Biochemist: The target is an AraC-type arabinose-binding/dimerisation domain-containing protein from unclassified Betaproteobacteria. Its sequence mixes acidic, basic and greasy side chains, so how does a nanobody bury enough surface without stranding a charge?

The target sequence: MDNDLKIVRREQSARSRQHRGVLTQVIFECDALEVLRTEMDAGSAFDSLEFGDFSAVHFVIGGTPVFRTQHQSADLMPGDSIIFNDERPYTILNGAPSRSVILSILFKTFVTETRA

The starting nanobody: QVQLQESGGGLVQAGGSLRLSCAASGTIVSKDVNGWYRQAPGKEREFVAAIKIRGKKLYADSVKGRFTISRDNAKNTVYLQMNSLKPEDTAVYYCAVIVREDFRAFGPRYWGQGTQVTVSS

Modelled complex:
């Protein structure tokens, strides 16, 4: 029984959070990274600080969410991706009437040698 | 239950300084992501500063070089030192925390009640 295929059904996530129209499910996690599926109702949003010290790459699977920083905004389409920006926070907002679905790969980056 | 209490707001003349404090209970700030946000009348709440779990600090471009986020783990308190204040810094300032367990990527976010900062010209 070695290395068999593992199917993670949408409703079988062991760890998830539902908050203010955002459902986030952990699909896979290990010490180095987490893979999240995020479903966003109309009007919902999340931001990069929700990922702690992790950095992220986001892939739009469905819908038309908006990527937003203080200075810019970009409309996204299925197939688009957002490459990590560790220098400032960003928000992903679903301003469309339909639901958006995002796959996120979260990974650790090391902070320079200043420790708290 | 996590509770956050801001203090240190007030009225200050342009060019002046204030230090905001956010005392936390029900969580340990050194294990959390801590942040400051602000909301001026008629505007959206905007990011000001954050300190991540391992100490990386992030700032909004409009406050870089003027504001410094820090935390005092012994007092379980997060600070925002605001120098060279401008009238456009006038807002209600909110502290926030994202509570985390080790090596987990996300957790719930909590907000304080806010403290008013008014910068007169």
């Amino acid at each position: 029984m070695d290395n068999d295929l593992k199917i993670v059904r949408r409703e079988q996530s062991a760890r998830s959070r539902q908050h203010r129209g955002v459902l986030t499910q952990v699909i896979f996690e290990c010490d180095a990274l987490e893979v999240l599926r995020t479903e966003m109702d109309a009007g919902s949003a999340f931001d990069s600080l929700e990922f702690g010290d992790f950095s992220a790459v986001h892939f739009v699977i469905g819908g038309t969410p908006v990527f937003r920083t203080q200075h810019q905004s970009a409309d996204l389409m299925p197939g688009d991706s957002i490459i990590f920006n560790d220098e400032r926070p960003y928000t992903i907002l679903n301003g469309a009437p339909s639901r958006s679905v995002i796959l996120s790969i979260l990974f650790k980056t090391f902070v320079t040698e200043t420790r708290a | 239950q996590v509770q956050l209490q801001e203090s240190g707001g007030g009225l200050v003349q342009a060019g002046g300084s204030l230090r905001l404090s956010c005392a936390a209970s029900g969580t340990i700030v050194s294990k959390d992501v801590n942040g400051w946000y602000r909301q001026a009348p008629g505007k959206e709440r905007e990011f000001v500063a954050a300190i991540k779990i391992r100490g990386k600090k992030l700032y909004a471009d409009s406050v870089k070089g003027r504001f410094t986020i820090s935390r005092d783990n012994a007092k379980n308190t997060v600070y925002l030192q605001m120098n060279s204040l401008k009238p456009e810094d006038t807002a209600v300032y909110y502290c926030a925390v994202i509570v985390r367990e080790d090596f987990r990527a996300f957790g719930p976010r909590y907000w304080g009640q806010g403290t008013q900062v008014t910068v007169s010209s």

Structural biologist: All structures and binding outcomes here come from prediction, with nothing measured. Numbering runs sequentially along each chain, without an antibody scheme. Swaps are always in the binder, and each trial is compared with the best design so far, the reference.

Biochemist: The first trial combines I53P in CDR2 and F103W in CDR3. Which binds more strongly, variant or starting design?

Structural biologist: The variant, by a wide predicted margin, so it becomes the reference. The start has no reliably modelled placement. Now binder P53 rests against target G52 and D53, and binder W103 covers target R17, T24 and V26. Proline may stiffen its loop and tryptophan offers a broader face, but their contributions can't be separated.

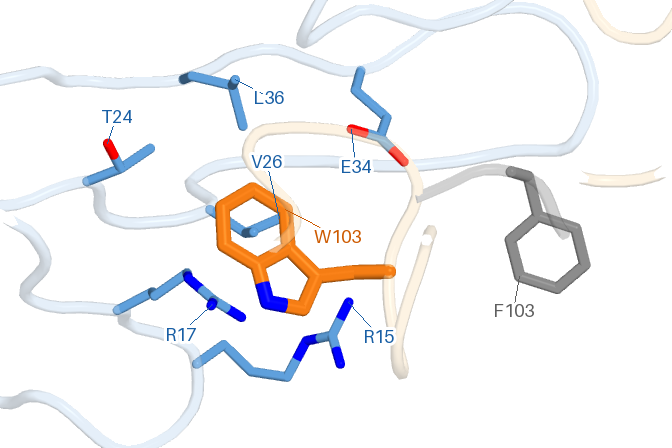
F103W near target R17, T24 and V26, with the old binder overlaid on the new pose, the old side chain gray, the new one orange and target residues blue. In every panel, a dashed line is a polar contact in that particular model; the description keeps to bonds found in a majority of the models.

Biochemist: What's the outcome of R54L in CDR2 with F106Q in CDR3?

Structural biologist: A predicted reduction, so the reference stays. Leucine loses the salt bridge to target D53. Glutamine gives up the ring's contacts with target T24, F46, E50 and F51, hydrogen-bonding to the backbone of target R20 instead, and the pose shifts. Either loss could matter.

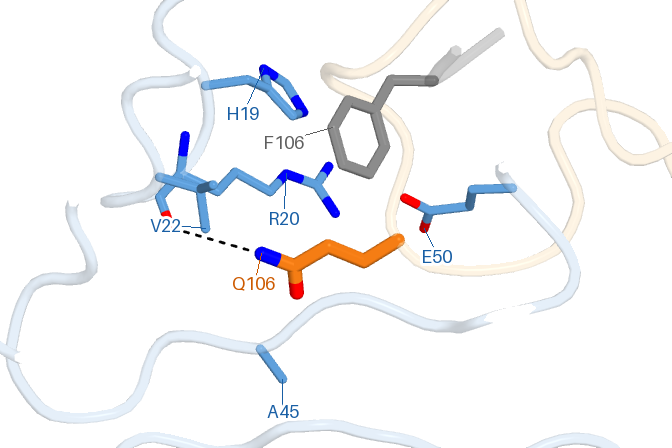
F106Q near target H19, R20 and E50, with the old binder overlaid on the new pose.

Biochemist: Do R104F, A105G and P108I, all in CDR3, weaken the interaction?

Structural biologist: No, it tightens in the prediction, and all three carry forward. Binder R104 lies against target E34 and F54, but near the like charge of target K108. Phenylalanine lies along target S16 and R17 instead. Binder I108 also reaches R17, where proline has no lasting contact, while position 105 remains only lightly engaged. Binder R100 gains a salt bridge to target E34. Relieved repulsion and better packing are plausible, but no swap is isolated.

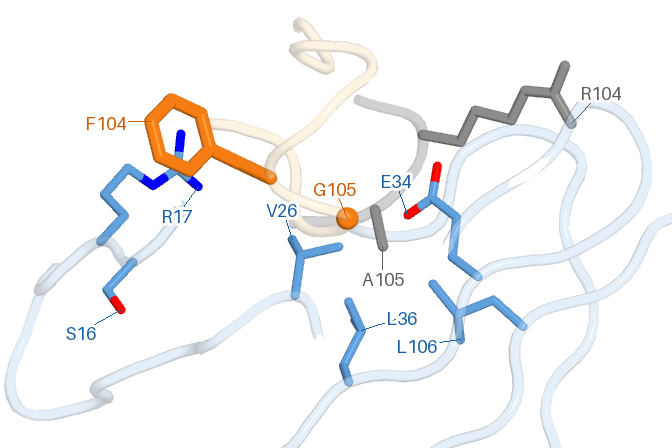
R104F and A105G near target S16, R17 and E34, with the old binder overlaid on the new pose.

Biochemist: Is R109F, in CDR3, predicted to strengthen or weaken binding?

Structural biologist: To strengthen it, making this the reference. Arginine's salt bridge to target D47 gives way to a ring lying against target D47 and E50, and binder R54 gains a salt bridge to target D53. Acidic side chains have nonpolar stems, and covering them may be worth more than an ion pair competing with water.

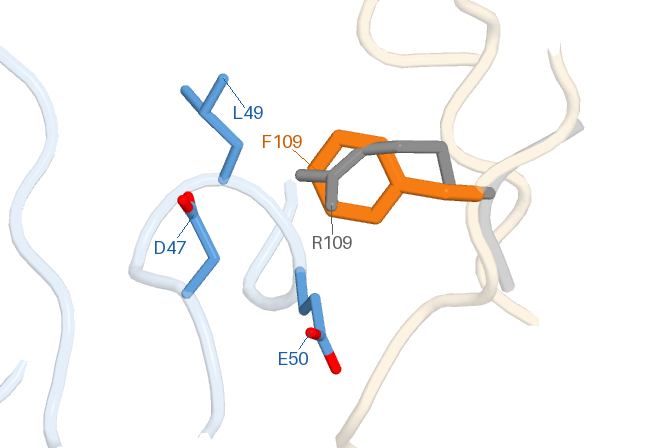
R109F beside target D47, L49 and E50.

Biochemist: Say what D102E, in CDR3, does to the interaction.

Structural biologist: Nothing notable is predicted, and aspartate stays. It only grazes target E34, whereas glutamate hydrogen-bonds to target R15 through its backbone. The charge is unchanged, and the added bond brings no evident benefit.

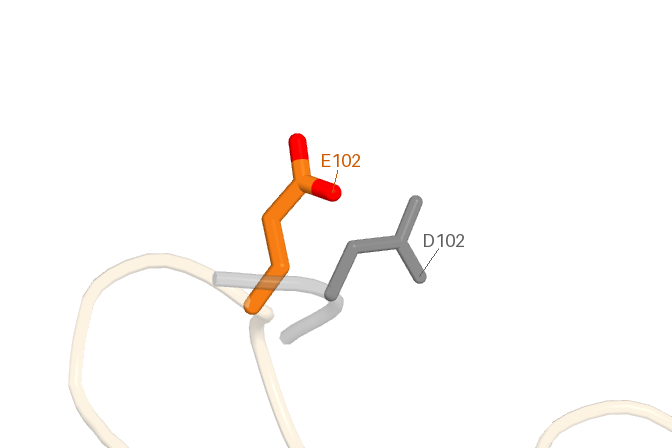
D102E, with no target residue close enough to draw.

Biochemist: Rank R54H against the reference.

Structural biologist: They look equivalent in the prediction, so arginine stays. Histidine keeps the backbone hydrogen bond to target D53, replaces the salt bridge with a hydrogen bond and touches target F110. It also removes a positive charge near target K108, so gains and losses may cancel.

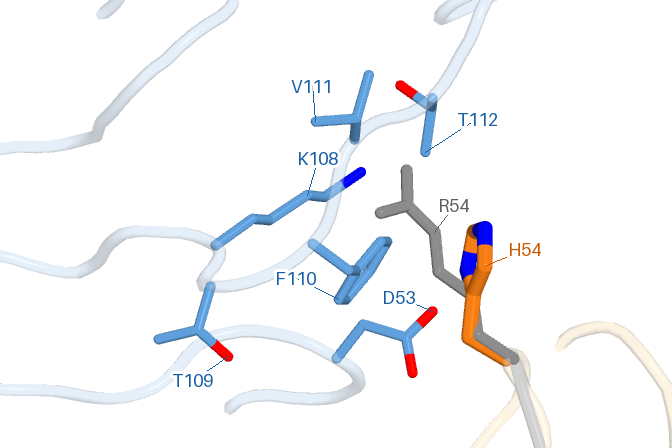
R54H near target D53, K108 and F110.

Biochemist: What's the outcome of P53S?

Structural biologist: Predicted binding falls, and proline stays. Serine trades proline's snug contact with target D53 for a backbone hydrogen bond, and binder K56 gains a salt bridge to target D86. These polar gains apparently fail to replace the ring's fit or rigidity.

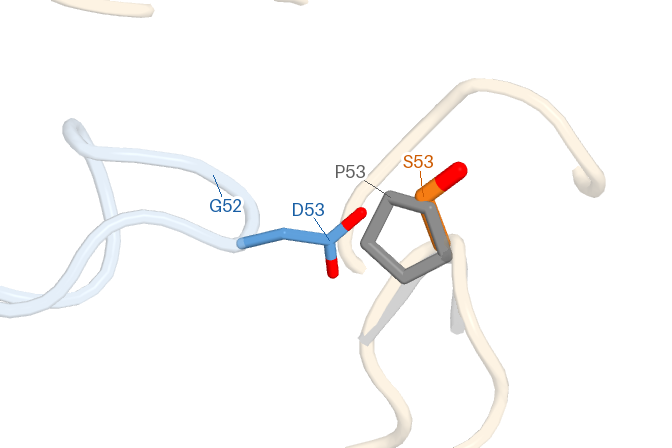
P53S beside target G52 and D53.

Biochemist: Does E101D, in CDR3, weaken the interaction?

Structural biologist: No, it is predicted to tighten, and this becomes the reference. Neither acid touches the target consistently, so direct contacts don't explain it. Elsewhere, binder R54 hydrogen-bonds to the backbone of target T109, and the backbone of binder D102 bonds to target R15, although D102 also nears the like-charged target E34. The shorter side chain may subtly reshape the loop.

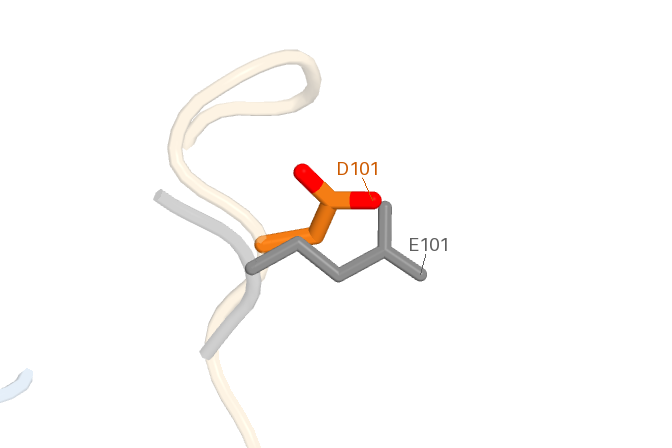
E101D, with no target residue close enough to draw.

Biochemist: Do R54P, R100M and F106I together strengthen or weaken binding?

Structural biologist: They are predicted to weaken it greatly, and are dropped. Proline loses arginine's bonds to target D53 and T109. Methionine, in CDR3, forfeits the salt bridge to target E34 and the contacts with target F51 and F54, touching target G52 instead. Isoleucine still reaches target T24 and F51 but misses L36 and F46. The pose shifts, and the blame can't be apportioned.

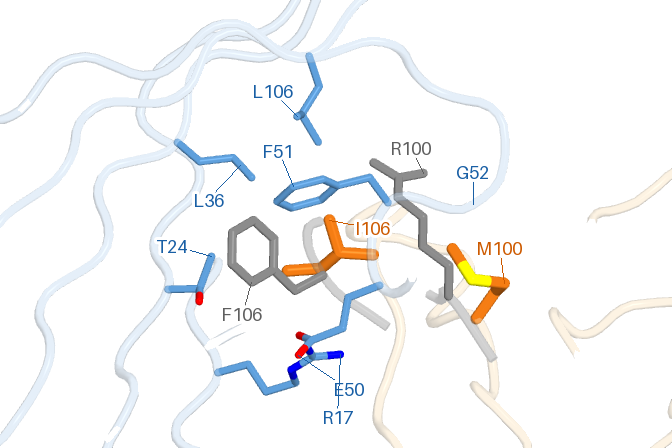
F106I and R100M near target T24, L36, F51 and G52.

Biochemist: What does D102E do with D101 in place?

Structural biologist: Predicted binding holds, and the reference is unchanged. Both acids make the backbone bond to target R15. Glutamate escapes the like charge of target E34, but binder R54 loses its bond to target T109 and approaches target K108, perhaps offsetting that relief.

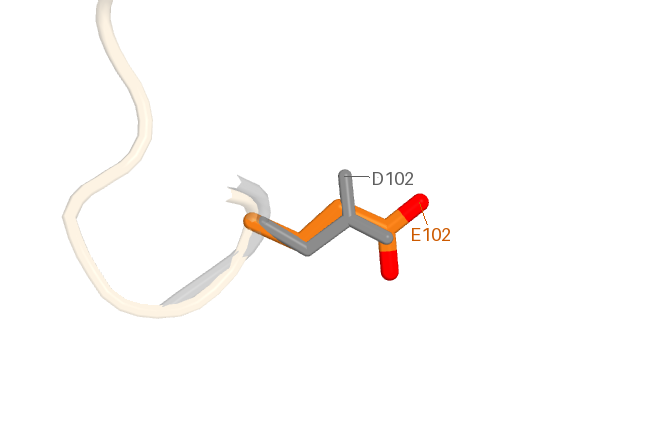
D102E, with no target residue within drawing range.

Biochemist: Rank D102E plus the CDR1 swaps I28T and D32N against the reference.

Structural biologist: They are computed to be about level, so none is kept. Binder positions 28 and 32 have no persistent target contact before or after, and glutamate again keeps the bond to target R15 while avoiding E34.

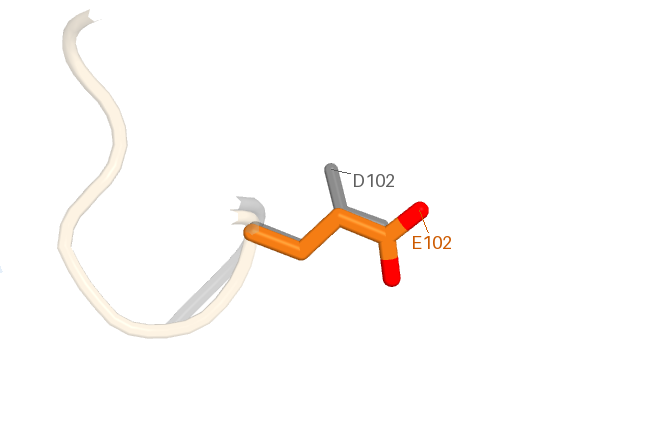
D102E, with no target residue near enough to show.

Biochemist: What's the outcome of L58R in CDR2?

Structural biologist: A large predicted reduction, so leucine stays. It nestles against target R88 and P89, whereas arginine turns to target D86 and E87, forming salt bridges and hydrogen bonds to their backbone. That looks attractive, but the leucine's contacts vanish, along with hydrogen bonds from binder R54, K56 and D102. I infer that nonpolar fit matters more here than charge pairing.

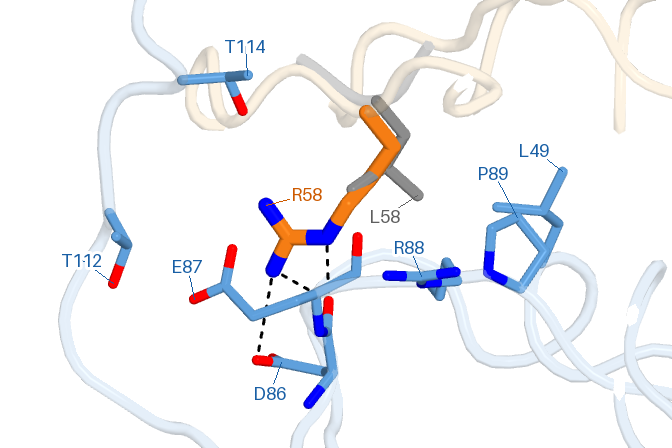
L58R beside target D86, E87, R88 and P89.

Biochemist: Does I28T alone weaken the interaction?

Structural biologist: No, it is essentially unaffected in the prediction, and the reference stands. Neither side chain engages the target. Binder W103 picks up contact with target A14, to no apparent advantage.

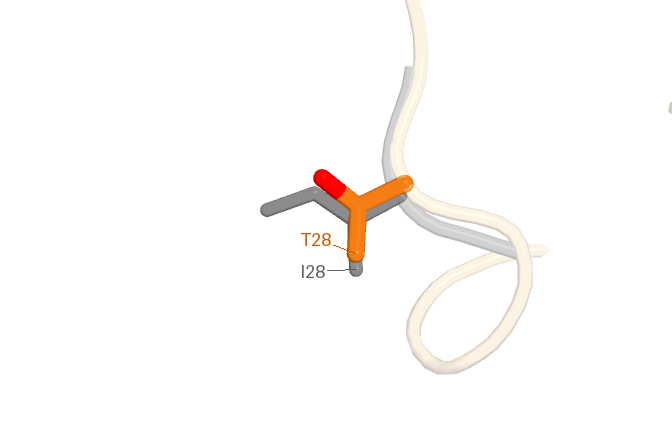
I28T, with no target residue close enough to draw.

Biochemist: Is K57I, in CDR2, predicted to strengthen or weaken binding?

Structural biologist: Neither, so lysine stays. Although it is next to binder L58, neither lysine nor isoleucine settles against the target, which probably explains why losing the charge matters little.

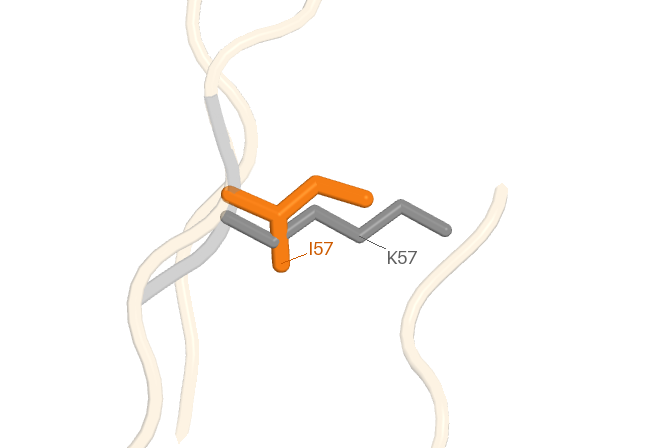
K57I, with no target residue close enough to draw.

Biochemist: Say what F104L with G105Q does.

Structural biologist: The pair loosens the modelled interaction and is dropped. Phenylalanine spans target R15, S16 and R17, while leucine keeps only R17. Glutamine presses against target V26 and L36, which glycine merely brushes. Lost ring surface or a polar group crowding greasy residues could be responsible.

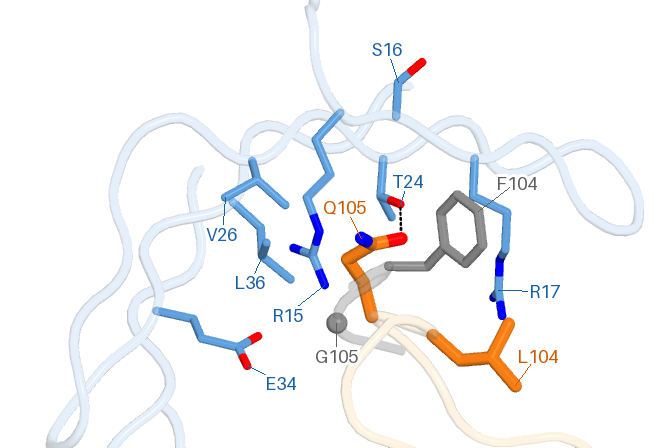
G105Q and F104L near target R15, S16, R17, V26 and L36.

Biochemist: Rank F109I against the reference.

Structural biologist: The reference is predicted to bind more strongly, and remains. Isoleucine loses the ring's contacts with target D47 and E50 and only skims target R20. Since phenylalanine also outperforms arginine here, a broad flat face seems to count for more than greasiness alone.

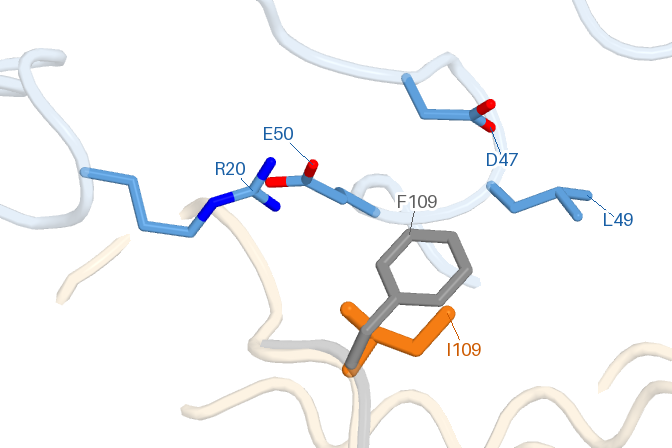
F109I near target R20, D47 and E50.

Biochemist: What's the outcome of R100G with F104H?

Structural biologist: A steep predicted drop, so both are discarded. Glycine loses the salt bridge to target E34 and the contacts with target F51 and F54. Histidine leaves the target's R15 to R17 stretch almost untouched, though binder W103 gains contacts there. Both swaps shed contacts, so neither takes sole blame.

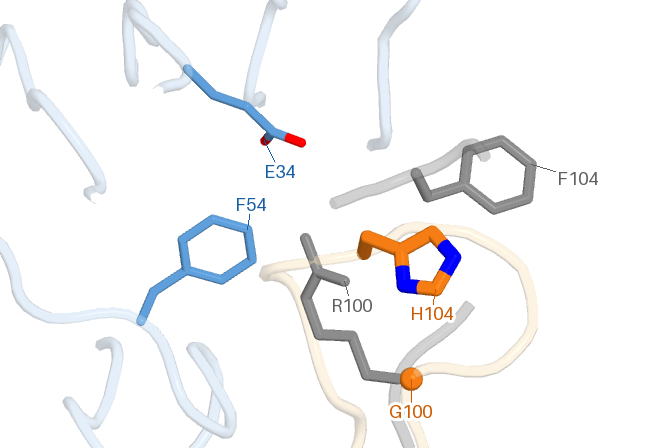
F104H and R100G near target E34 and F54, with the old binder overlaid on the new pose.

Biochemist: Do G105S, F106V and G107I, in CDR3, weaken the interaction?

Structural biologist: Yes, severely in the prediction, and the reference stays. Serine drifts from target V26 and L36 toward R15 to R17. Valine loses the ring's seat among target T24, L36, F46 and F51. Isoleucine touches target R17 and E50 but lacks glycine's backbone-to-backbone hydrogen bond with E50. The glycines may permit the turn that positions the ring, though no swap is tested alone.

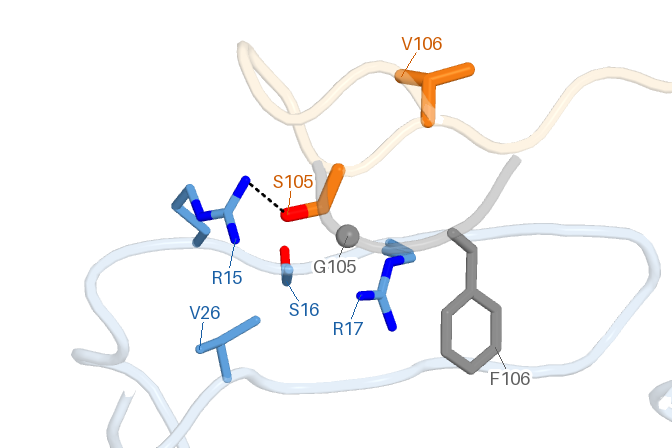
F106V and G105S near target R15, S16, R17 and V26, with the old binder overlaid on the new pose.

Biochemist: Which design is best overall?

Structural biologist: The one from the E101D trial, which also carries I53P, F103W, R104F, A105G, P108I and R109F. It is predicted to bind far better than the start, with a confidently modelled interface.

Its sequence: QVQLQESGGGLVQAGGSLRLSCAASGTIVSKDVNGWYRQAPGKEREFVAAIKPRGKKLYADSVKGRFTISRDNAKNTVYLQMNSLKPEDTAVYYCAVIVRDDWFGFGIFYWGQGTQVTVSS

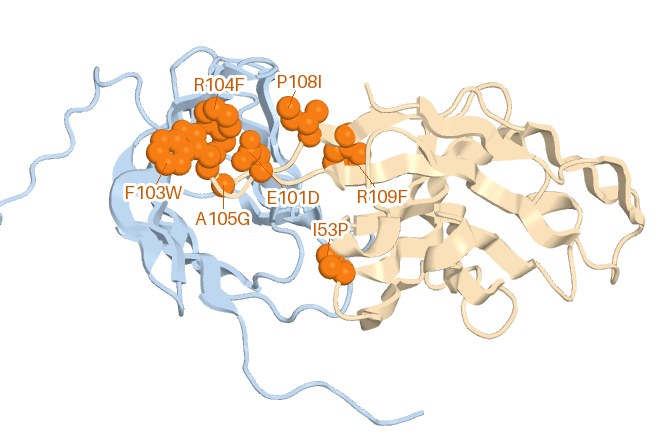
The final complex, target pale blue and binder pale orange, with side chains that differ from the start as orange spheres.

Biochemist: So what does this target want from a binder?

Structural biologist: The predictions favor an aromatic-rich CDR3. Binder W103, F104 and I108 cover the target's R15 to H19 stretch, F106 sits among target T24, L36, F46 and F51, and F109 lies over target D47 and E50. Glycines flank binder F106, and binder R100 pairs with target E34 while touching F51 and F54. Most of that support comes from grouped swaps.

Single swaps favor phenylalanine at binder 109, proline at 53 against target D53, leucine at 58 against target R88 and P89, and aspartate at 101, apparently indirectly. Binder 54 accepts arginine or histidine, both able to bond with target D53, while 28, 32, 57 and 102 tolerate the changes tried.

The predictions argue against shrinking the CDR3 rings, enlarging its glycines, removing binder R100, or trading a close nonpolar fit for salt bridges simply because target acids lie nearby.